Target, the 16S rRNA (guanine(527)-N(7))-methyltransferase RsmG from *Jannaschia*: MIVSRETETAFVKLGRLVRKWNGSINIVSRETLDALERRHIADSVAVYATGPGGGSWLDLGSGGGFPGVVVAILAGGRHPVTLIESDKRKCEFLRTVRRELNLNFDIVNKRIEETIPIEASVISARALAPLPKLLSLAIRHANDGTVFLFPKGANWQAEDVAARREWTYDLEQLDSLIQPGSVILRIRNVRRA
Starting binder, a 63-residue minibinder: SERKEFREIILLLVEQAKRYKEKGNSNFPALFSIIEDLKEEMKDSSDNGGDIKELEDLLSDLR

Folding the sequences together gives this model.
């Protein structure tokens, strides 16, 4: 898998912008800020690594740009990237990131359910909703081949059980180092139960 | 400082790749390949190879 040049500068600038804006728009937890942006960047790289090598990438509820902005940095244009974020101030942050890092991605300042279906090859989301609700939001933007990549915390197994009441899908879990028990869920073939 | 922040991100990824390998996770090769690419970018931007050699040794042991 190929990464773009100047990734070092882009990751550092992203981390600085996250720290600068976090006091205003609550991008990440305020408890331990020093290392937290670096862990989010690393986790987002791992998310990118689990995805296919091409096709459009849609990041839902992008917030501070994790994983969506990191994907845009790494892909270097090989994936068309779209970020959906309903919060106006978070979109202002994402526009600042796009400009300062000289990146190409689309920002849609709308609610996910109010956005015309985008039909993405990859759909990612972090800290947006429990898995049952998350799937209902994501499916409108999916096609038959869509890969869903959802970083989740330690309670992911309970969310999987709950989601299985409404949905069928193939699921693979991959370890994450953000916190003990964290995973990246890779999901395919989502159908109503 | 920039170099140190970037190196810390790479080290976190190396730790994750170790766990993938230990568990036989099928995504180890993809993650390892990205880590190799990030290390090569450091070579392109570095005047000295000390930081790079340490990473090369870590990746060699992991391979």
């Amino acid at each position: 898998m190929i990464v773009s040049r100047e990734t070092e500068t882009a990751f550092v600038k992203l981390g600085r912008l996250v720290r600068k804006w976090n006091g205003s728009i609550n991008i990440v937890s305020r408890e331990t800020l020093d290392a937290l942006e670096r862990r989010h960047i690393a986790d987002s790289v791992a998310v990118y690594a689990t995805g296919p090598g091409g096709g459009s990438w849609l990041d839902l509820g992008s917030g501070g740009g994790f994983p969506g902005v990191v994907v845009a940095i790494l892909a270097g244009g090989r994936h068309p990237v779209t970020l959906i974020e309903s919060d106006k101030r978070k979109c202002e942050f994402l526009r600042t990131v796009r400009r300062e890092l000289n990146l190409n991605f689309d920002i849609v300042n709308k609610r996910i359910e109010e956005t015309i279906p985008i039909e993405a090859s990859v759909i990612s989301a972090r800290a947006l909703a429990p898995l049952p609700k998350l799937l209902s939001l994501a499916i409108r933007h999916a096609n038959d081949g869509t890969v869903f990549l959802f970083p989740k915390g330690a309670n992911w197994q309970a969310e999987d059980v709950a989601a299985r009441r409404e949905w069928t899908y193939d699921l693979e879990q991959l370890d994450s180092l953000i916190q003990p028990g964290s995973v990246i869920l890779r999901i395919r073939n989502v159908r109503r139960a | 400082s920039e170099r140190k922040e970037f190196r810390e991100i790479i080290l976190l990824l190396v730790e994750q790749a170790k766990r993938y390998k230990e568990k036989g996770n099928s995504n180890f090769p993809a993650l390892f390949s990205i880590i190799e690419d990030l290390k090569e970018e450091m070579k392109d931007s570095s005047d000295n190879g000390g930081d790079i050699k340490e990473l090369e040794d870590l990746l060699s042991d992991l391979r």

RsmG is the bacterial enzyme that methylates a single guanine in 16S ribosomal RNA. All structures and outcomes below are computed, not measured.

The site on the target was made of two helical stretches, R5 to R16 and R38 to T50, edged by the loop D175 to I178 and by strand residues such as L174 and R186. Its middle was greasy (F11, V12, I41, A42, V45, A46, A49), while its rim carried charge of both signs: E6, E8 and D175 against R5, R16, R38 and R39. The starting binder laid two helices across it. On the first helix, I9, L12 and L13 faced the greasy middle, E2 and E8 paired with the target's R16 and R38, and Q16, R19, Y20 and K23 reached the 174–177 edge. On the second, L31, I34 and L38 added nonpolar contacts, and E41 hydrogen-bonded near the target's E6 to E8. Each round below was built on the best design so far.

Carrying R19K, the binder was predicted to bind about as well as the best design so far, which stayed as it was. R19 sat on the first helix against the target's L177, and K19 kept that contact. Both side chains are long and positively charged, which probably explains why so little changed.

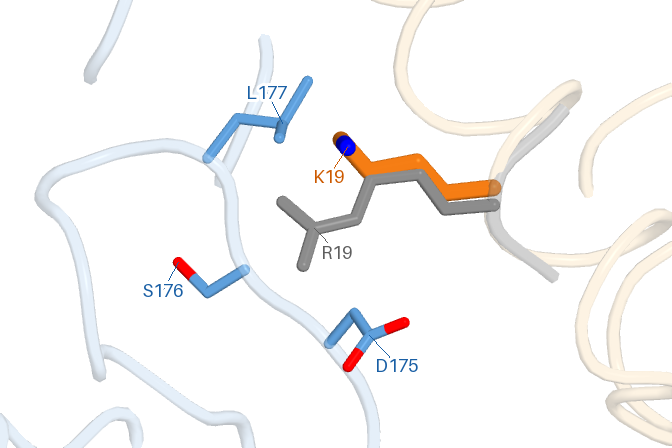
R19K beside the target's D175, S176 and L177, with the old side chain in gray, the new one in orange and the target's residues in blue. Throughout, dashed lines are the polar contacts of just the one model drawn; the text follows the consensus of the predictions, so the two can differ.

The N25E + I34R variant was built from the best design so far. Toward the target, it was predicted to be far the weaker binder, and it was dropped. N25, in the loop between the helices, had only grazed the target's E172 and L174. I34, on the second helix, had been packed against M1, Y48 and A49. With both changes in, the model no longer placed the binder credibly, so there were no new contacts to compare. A charged arginine in a nonpolar spot and a glutamate near the target's E172 both look unfavorable, but the round can't separate them.

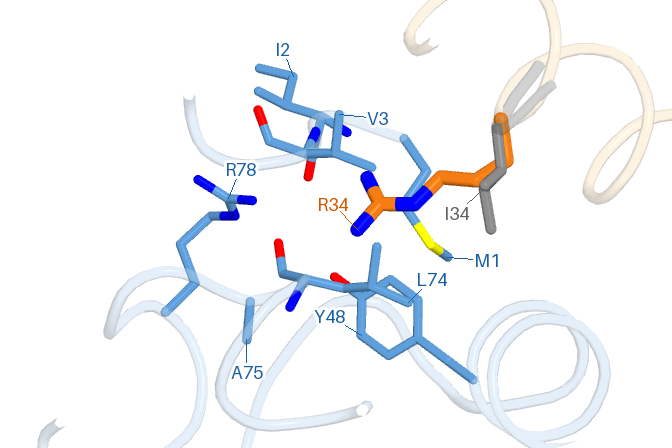
I34R, with the variant laid onto the earlier design's pose, near the target's M1, V3, Y48 and R78.

It was R19A whose consequences for binding came next: binding was predicted to worsen, and R19 stayed. A19 had no lasting contact with the target, where R19 had packed on L177. The whole binder also shifted in the model. F6 picked up V3 and V45, but E5 lost V12 and E8 no longer packed on the target's R38. Alanine is short and uncharged, so it probably couldn't do the job that lysine had managed at this position.

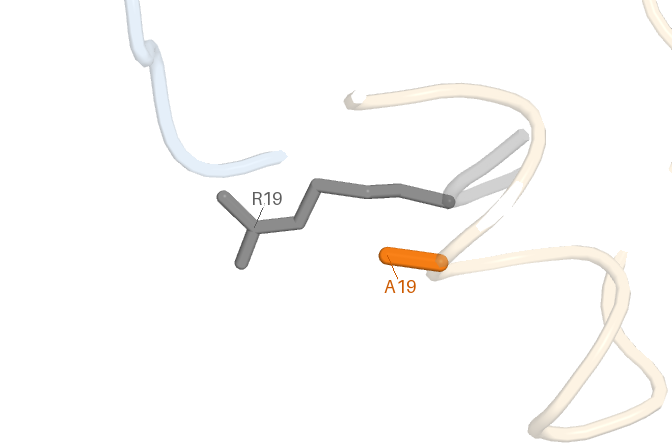
R19A, with the old binder laid onto the new pose; no target residue lies close enough to be drawn.

Tried E2I + N25L; binding to the target held about steady, per the model, and neither change was carried forward. E2, near the start of the first helix, had packed on V12 and paired with the target's R16. I2 gave up that salt bridge and packed on E8 and V12. In the loop, L25 settled on L174. Nonpolar contact gained may have made up for the charge pair lost, though the two changes were only seen together.

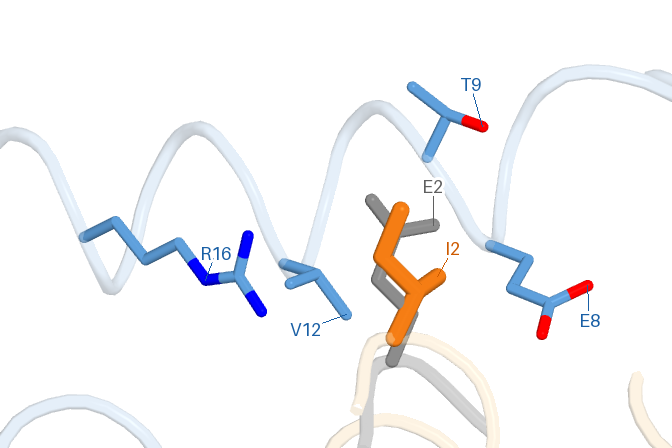
E2I near the target's E8, T9, V12 and R16.

Carrying L13Q, the binder was predicted to bind worse than the best design so far, and L13 was kept. L13 sat mid-helix against the target's A42 and V45. Q13 still touched V45 and reached A46, but the binder shifted, and contacts made by its neighbors E5, E8 and I9 were lost. Glutamine is polar and likely pays a price for being buried against nonpolar residues.

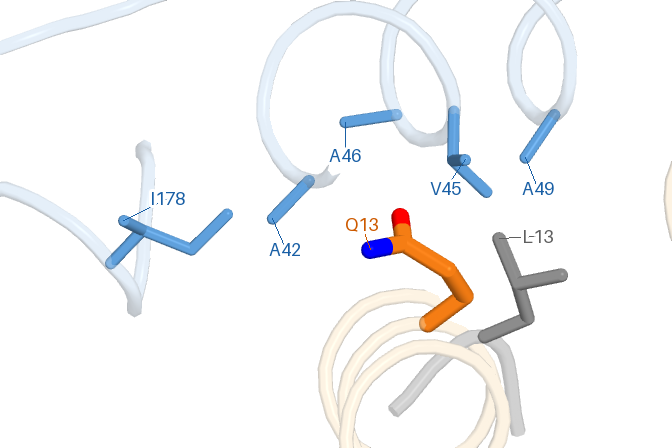
L13Q, with the old binder laid onto the new pose, near the target's A42, V45, A46, A49 and I178.

The Y20W variant was built from the best design so far. Toward the target, it was predicted to be the stronger binder, and it became the new best. Y20, toward the end of the first helix, had packed on L174 and D175 and hydrogen-bonded to the backbone of D175. W20 kept that hydrogen bond and L174, and added A46 and T50. Tryptophan's larger aromatic surface probably accounts for the extra packing.

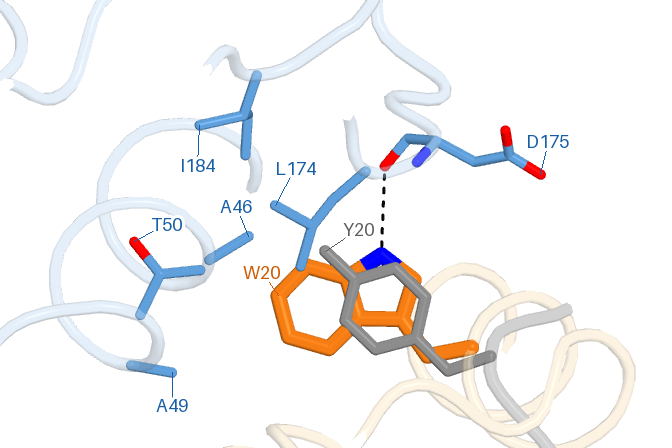
Y20W near the target's A46, A49, T50, L174, D175 and I184.

It was L13T + D37E whose consequences for binding were looked at next: binding was predicted to worsen, and the W20 design stayed the best. L13 had packed on A42 and V45, and T13 held only V45. On the second helix, D37 had packed on V3, and E37 instead formed a salt bridge with the target's R78. The binder shifted again, and E5 lost both V12 and its salt bridge with the target's R16. Threonine is smaller and more polar than leucine, which may have hurt, but this round alone doesn't show which change was to blame.

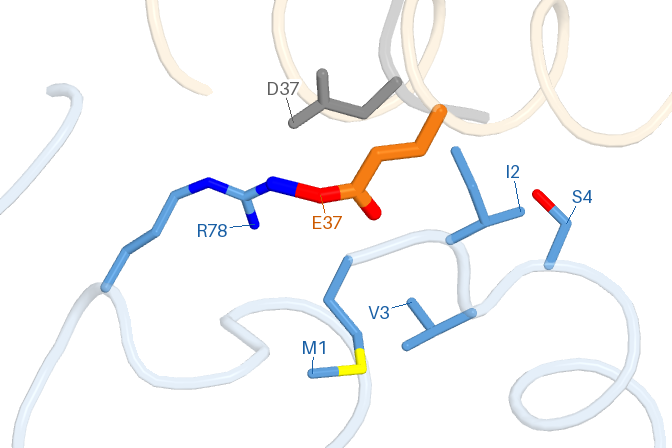
D37E, with the old binder laid onto the new pose, near the target's M1, I2, V3, S4 and R78.

Tried F6K + W20F; binding to the target stayed about level, per the model, and the best design so far was unchanged. F6, on the first helix, had packed on E8 and F11. K6 kept E8 and hydrogen-bonded to T9. F20 held only T50, losing the tryptophan's hydrogen bond to D175 and its contacts with A46 and L174. New pairings elsewhere, such as E5 with the target's R38, may have offset those losses, but the pair can't be split.

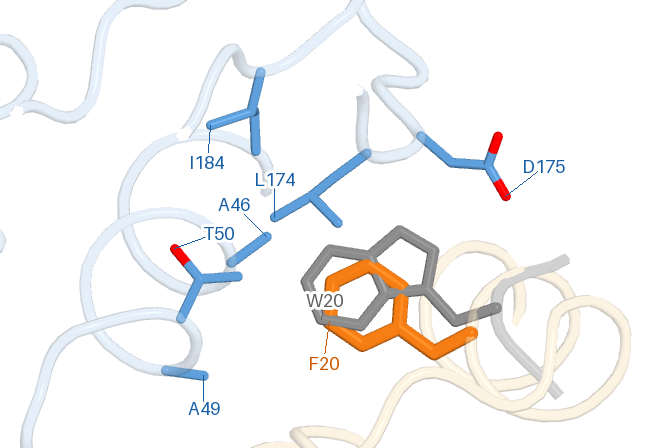
W20F near the target's A46, A49, T50, L174, D175 and I184.

Carrying R19K, now beside W20, the binder was predicted to bind about as well as the best design so far, and R19 stayed. In this design R19 packed on D175 and L177 and also formed a salt bridge with D175. K19 kept the packing but not the salt bridge. That pairing, at the edge of the site, probably contributed little.

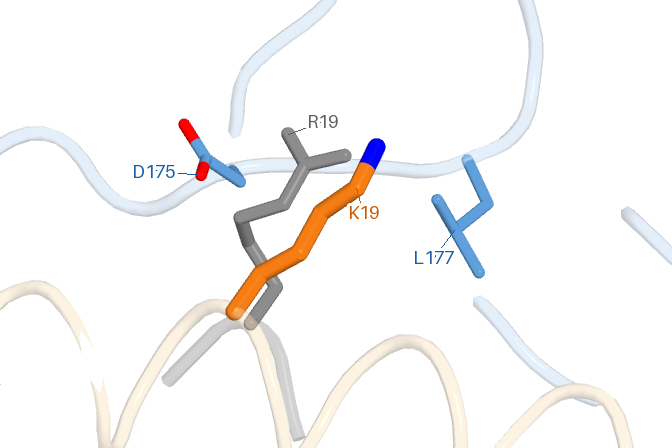
R19K, in the design with W20, near the target's D175 and L177.

The I9E variant was built from the best design so far. Toward the target, it was predicted to be the weaker binder, and it was dropped. I9 sat in the greasy middle, against F11, R38, I41 and A42. E9 formed a salt bridge with the target's R38 but kept only A42 of the nonpolar contacts, and the pose shifted, with E2 and E5 both leaving V12. One new charge pair probably couldn't repay the cost of putting a charge among nonpolar residues.

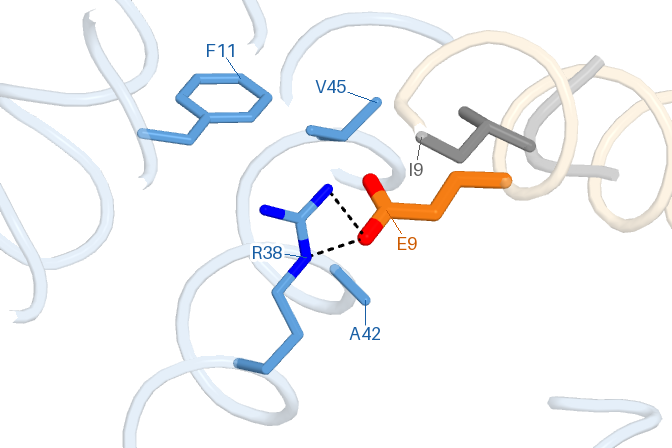
I9E, with the old binder laid onto the new pose, near the target's F11, R38, A42 and V45.

It was E5A + E8I whose consequences for binding were looked at next: binding was predicted to worsen, and both glutamates stayed. E5 had packed on V12 and paired with the target's R16 and R19, while E8 had paired with the target's R38. A5 hardly met the target at all, and I8 packed on the target's E37. E2 took over a salt bridge with the target's R16, but the others were gone. Losing negative charge in front of these arginines is the likely cause, though the shares of the two changes are unknown.

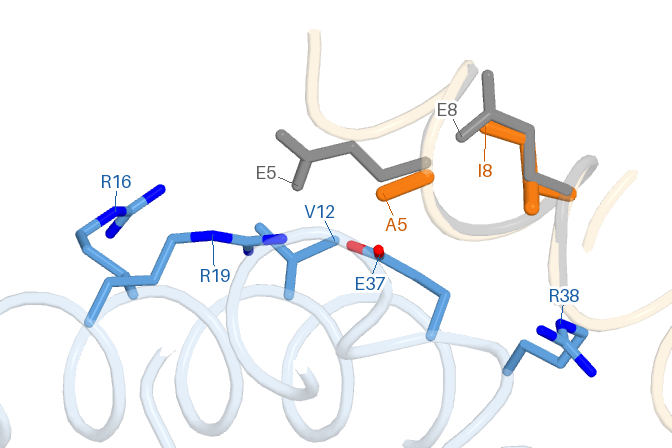
E5A and E8I near the target's V12, R16, R19, E37 and R38.

Tried E2M + Q16I; binding to the target rose, per the model, and the pair became the new best. E2 had packed on V12 while sitting close to the target's E8, a like charge. M2 packed on T9 and V12 without that clash. Q16, halfway along the first helix, had hydrogen-bonded to the backbone of D175 and L177. I16 gave that up and packed on A42, A46, L177 and I178. Both changes put nonpolar side chains against largely nonpolar surface, which fits the gain, but neither was tested alone.

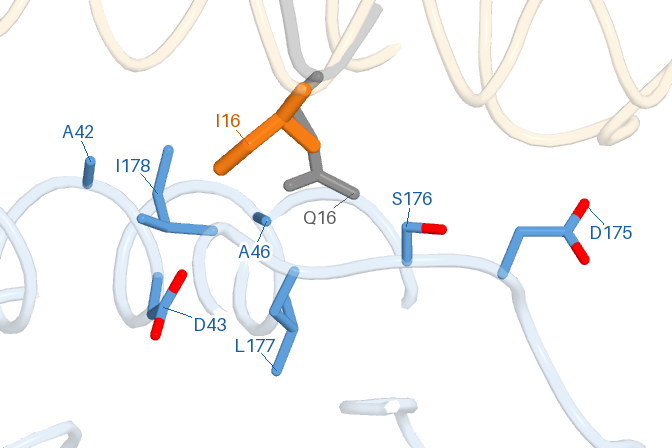
Q16I near the target's A42, D43, A46, D175, S176, L177 and I178.

Carrying D37E, the binder was predicted to bind about as well as the best design so far, which was left alone. D37 had no lasting contact in this design. E37, one carbon longer, packed on I2 and V3 and hydrogen-bonded to the backbone of V3. The contacts alone don't explain why these additions brought no predicted gain.

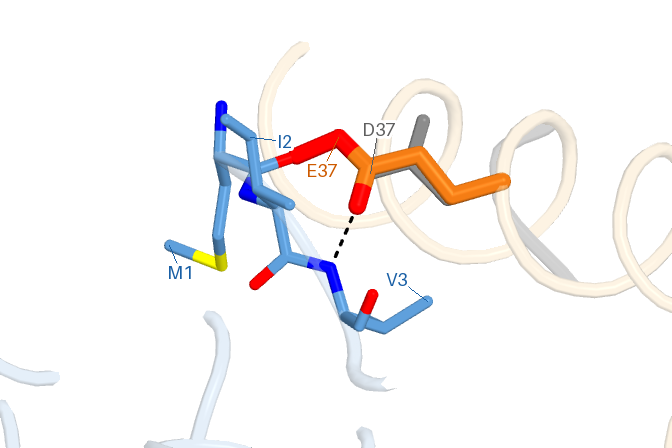
D37E near the target's M1, I2 and V3.

The R19K variant was built from the best design so far, this time with M2 and I16 in place. Toward the target, it was predicted to be neither clearly stronger nor weaker, and R19 stayed. R19 had hydrogen-bonded to the backbone of L177 and I178, while K19 only packed on S176. As before, a long, positively charged side chain seems to be enough here.

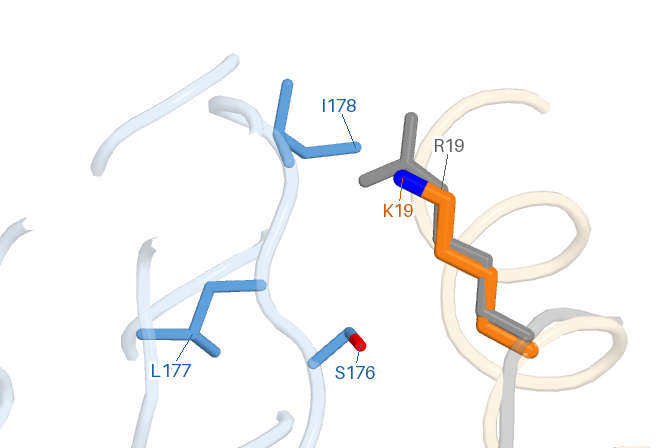
R19K, in the design with M2 and I16, near the target's S176, L177 and I178.

It was K23Y whose consequences for binding were looked at next: binding was predicted to hold about level, and K23 stayed. K23, near the end of the first helix, packed on D175, and so did Y23. With the same single neighbor before and after, this edge position probably matters little.

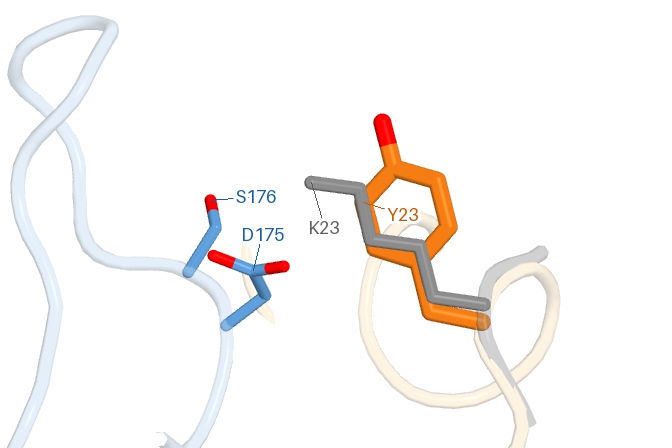
K23Y near the target's D175 and S176.

Tried S45D; binding to the target held about steady, per the model, and S45 was kept. S45, in the loop after the second helix, had packed on the target's R5. D45 had no lasting contact, even though its negative charge could in principle have suited that arginine. The contact lost was probably a minor one.

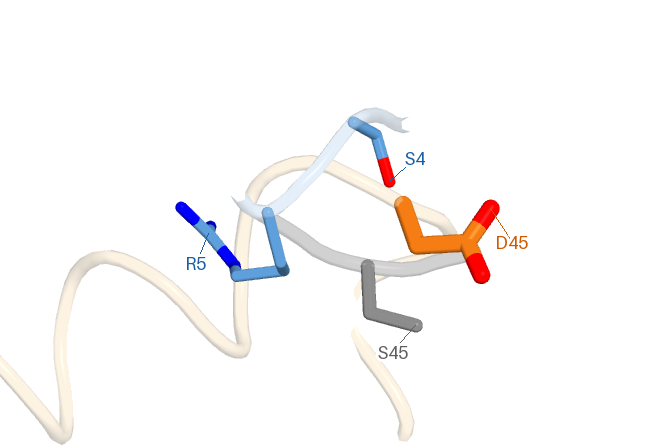
S45D near the target's S4 and R5.

That was the last round. The overall best was the design carrying Y20W, E2M and Q16I, predicted to bind far better than the starting binder: SMRKEFREIILLLVEIAKRWKEKGNSNFPALFSIIEDLKEEMKDSSDNGGDIKELEDLLSDLR

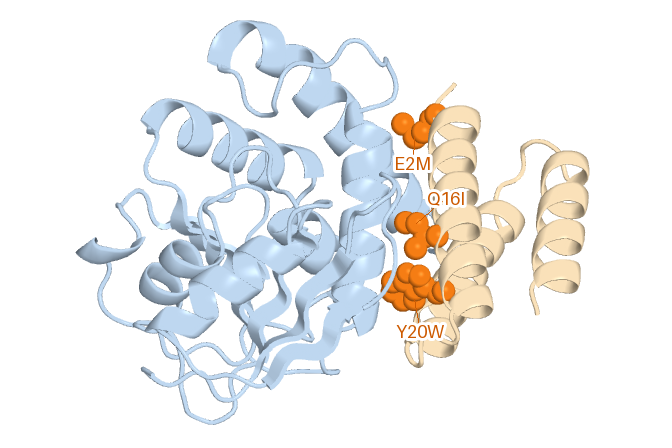
The whole final complex, with the target in pale blue, the binder in pale orange and the side chains that differ from the start as orange spheres.

Taken together, the predictions favor a binder whose first helix presents a nonpolar face to the groove lined by F11, I41, A42, V45 and A46. Position 9 wants a nonpolar side chain, since glutamate lost ground there even with a new salt bridge. Position 13 wants leucine: glutamine did worse, and so did threonine, though threonine came with D37E, which was about neutral when tried alone in a later design. Position 16 appears to suit isoleucine, and position 2 tolerates a nonpolar residue in place of glutamate, but the gain seen with M2 and I16 belongs to the pair.

Position 20 wants a large aromatic. Tryptophan beat tyrosine, while phenylalanine was only seen alongside F6K, where the two together came out level. Around this nonpolar face, negative charge belongs at positions 5 and 8, facing the target's R16 and R38, although those glutamates were only removed together. Position 19 wants a long, positively charged side chain: lysine matched arginine in three different designs, and alanine did not.

On the second helix, I34 is best left nonpolar, with the caution that I34R was only tried alongside N25E. L31, L38 and E41 were never varied, so their contacts with the target are the only argument for keeping them. Single changes at the edge positions 23, 37 and 45 made little predicted difference. The things to avoid are charged or polar side chains pointing into the greasy middle, and glutamates close to the target's own acidic residues, E8 and E172, though that second point rests only on changes made in pairs.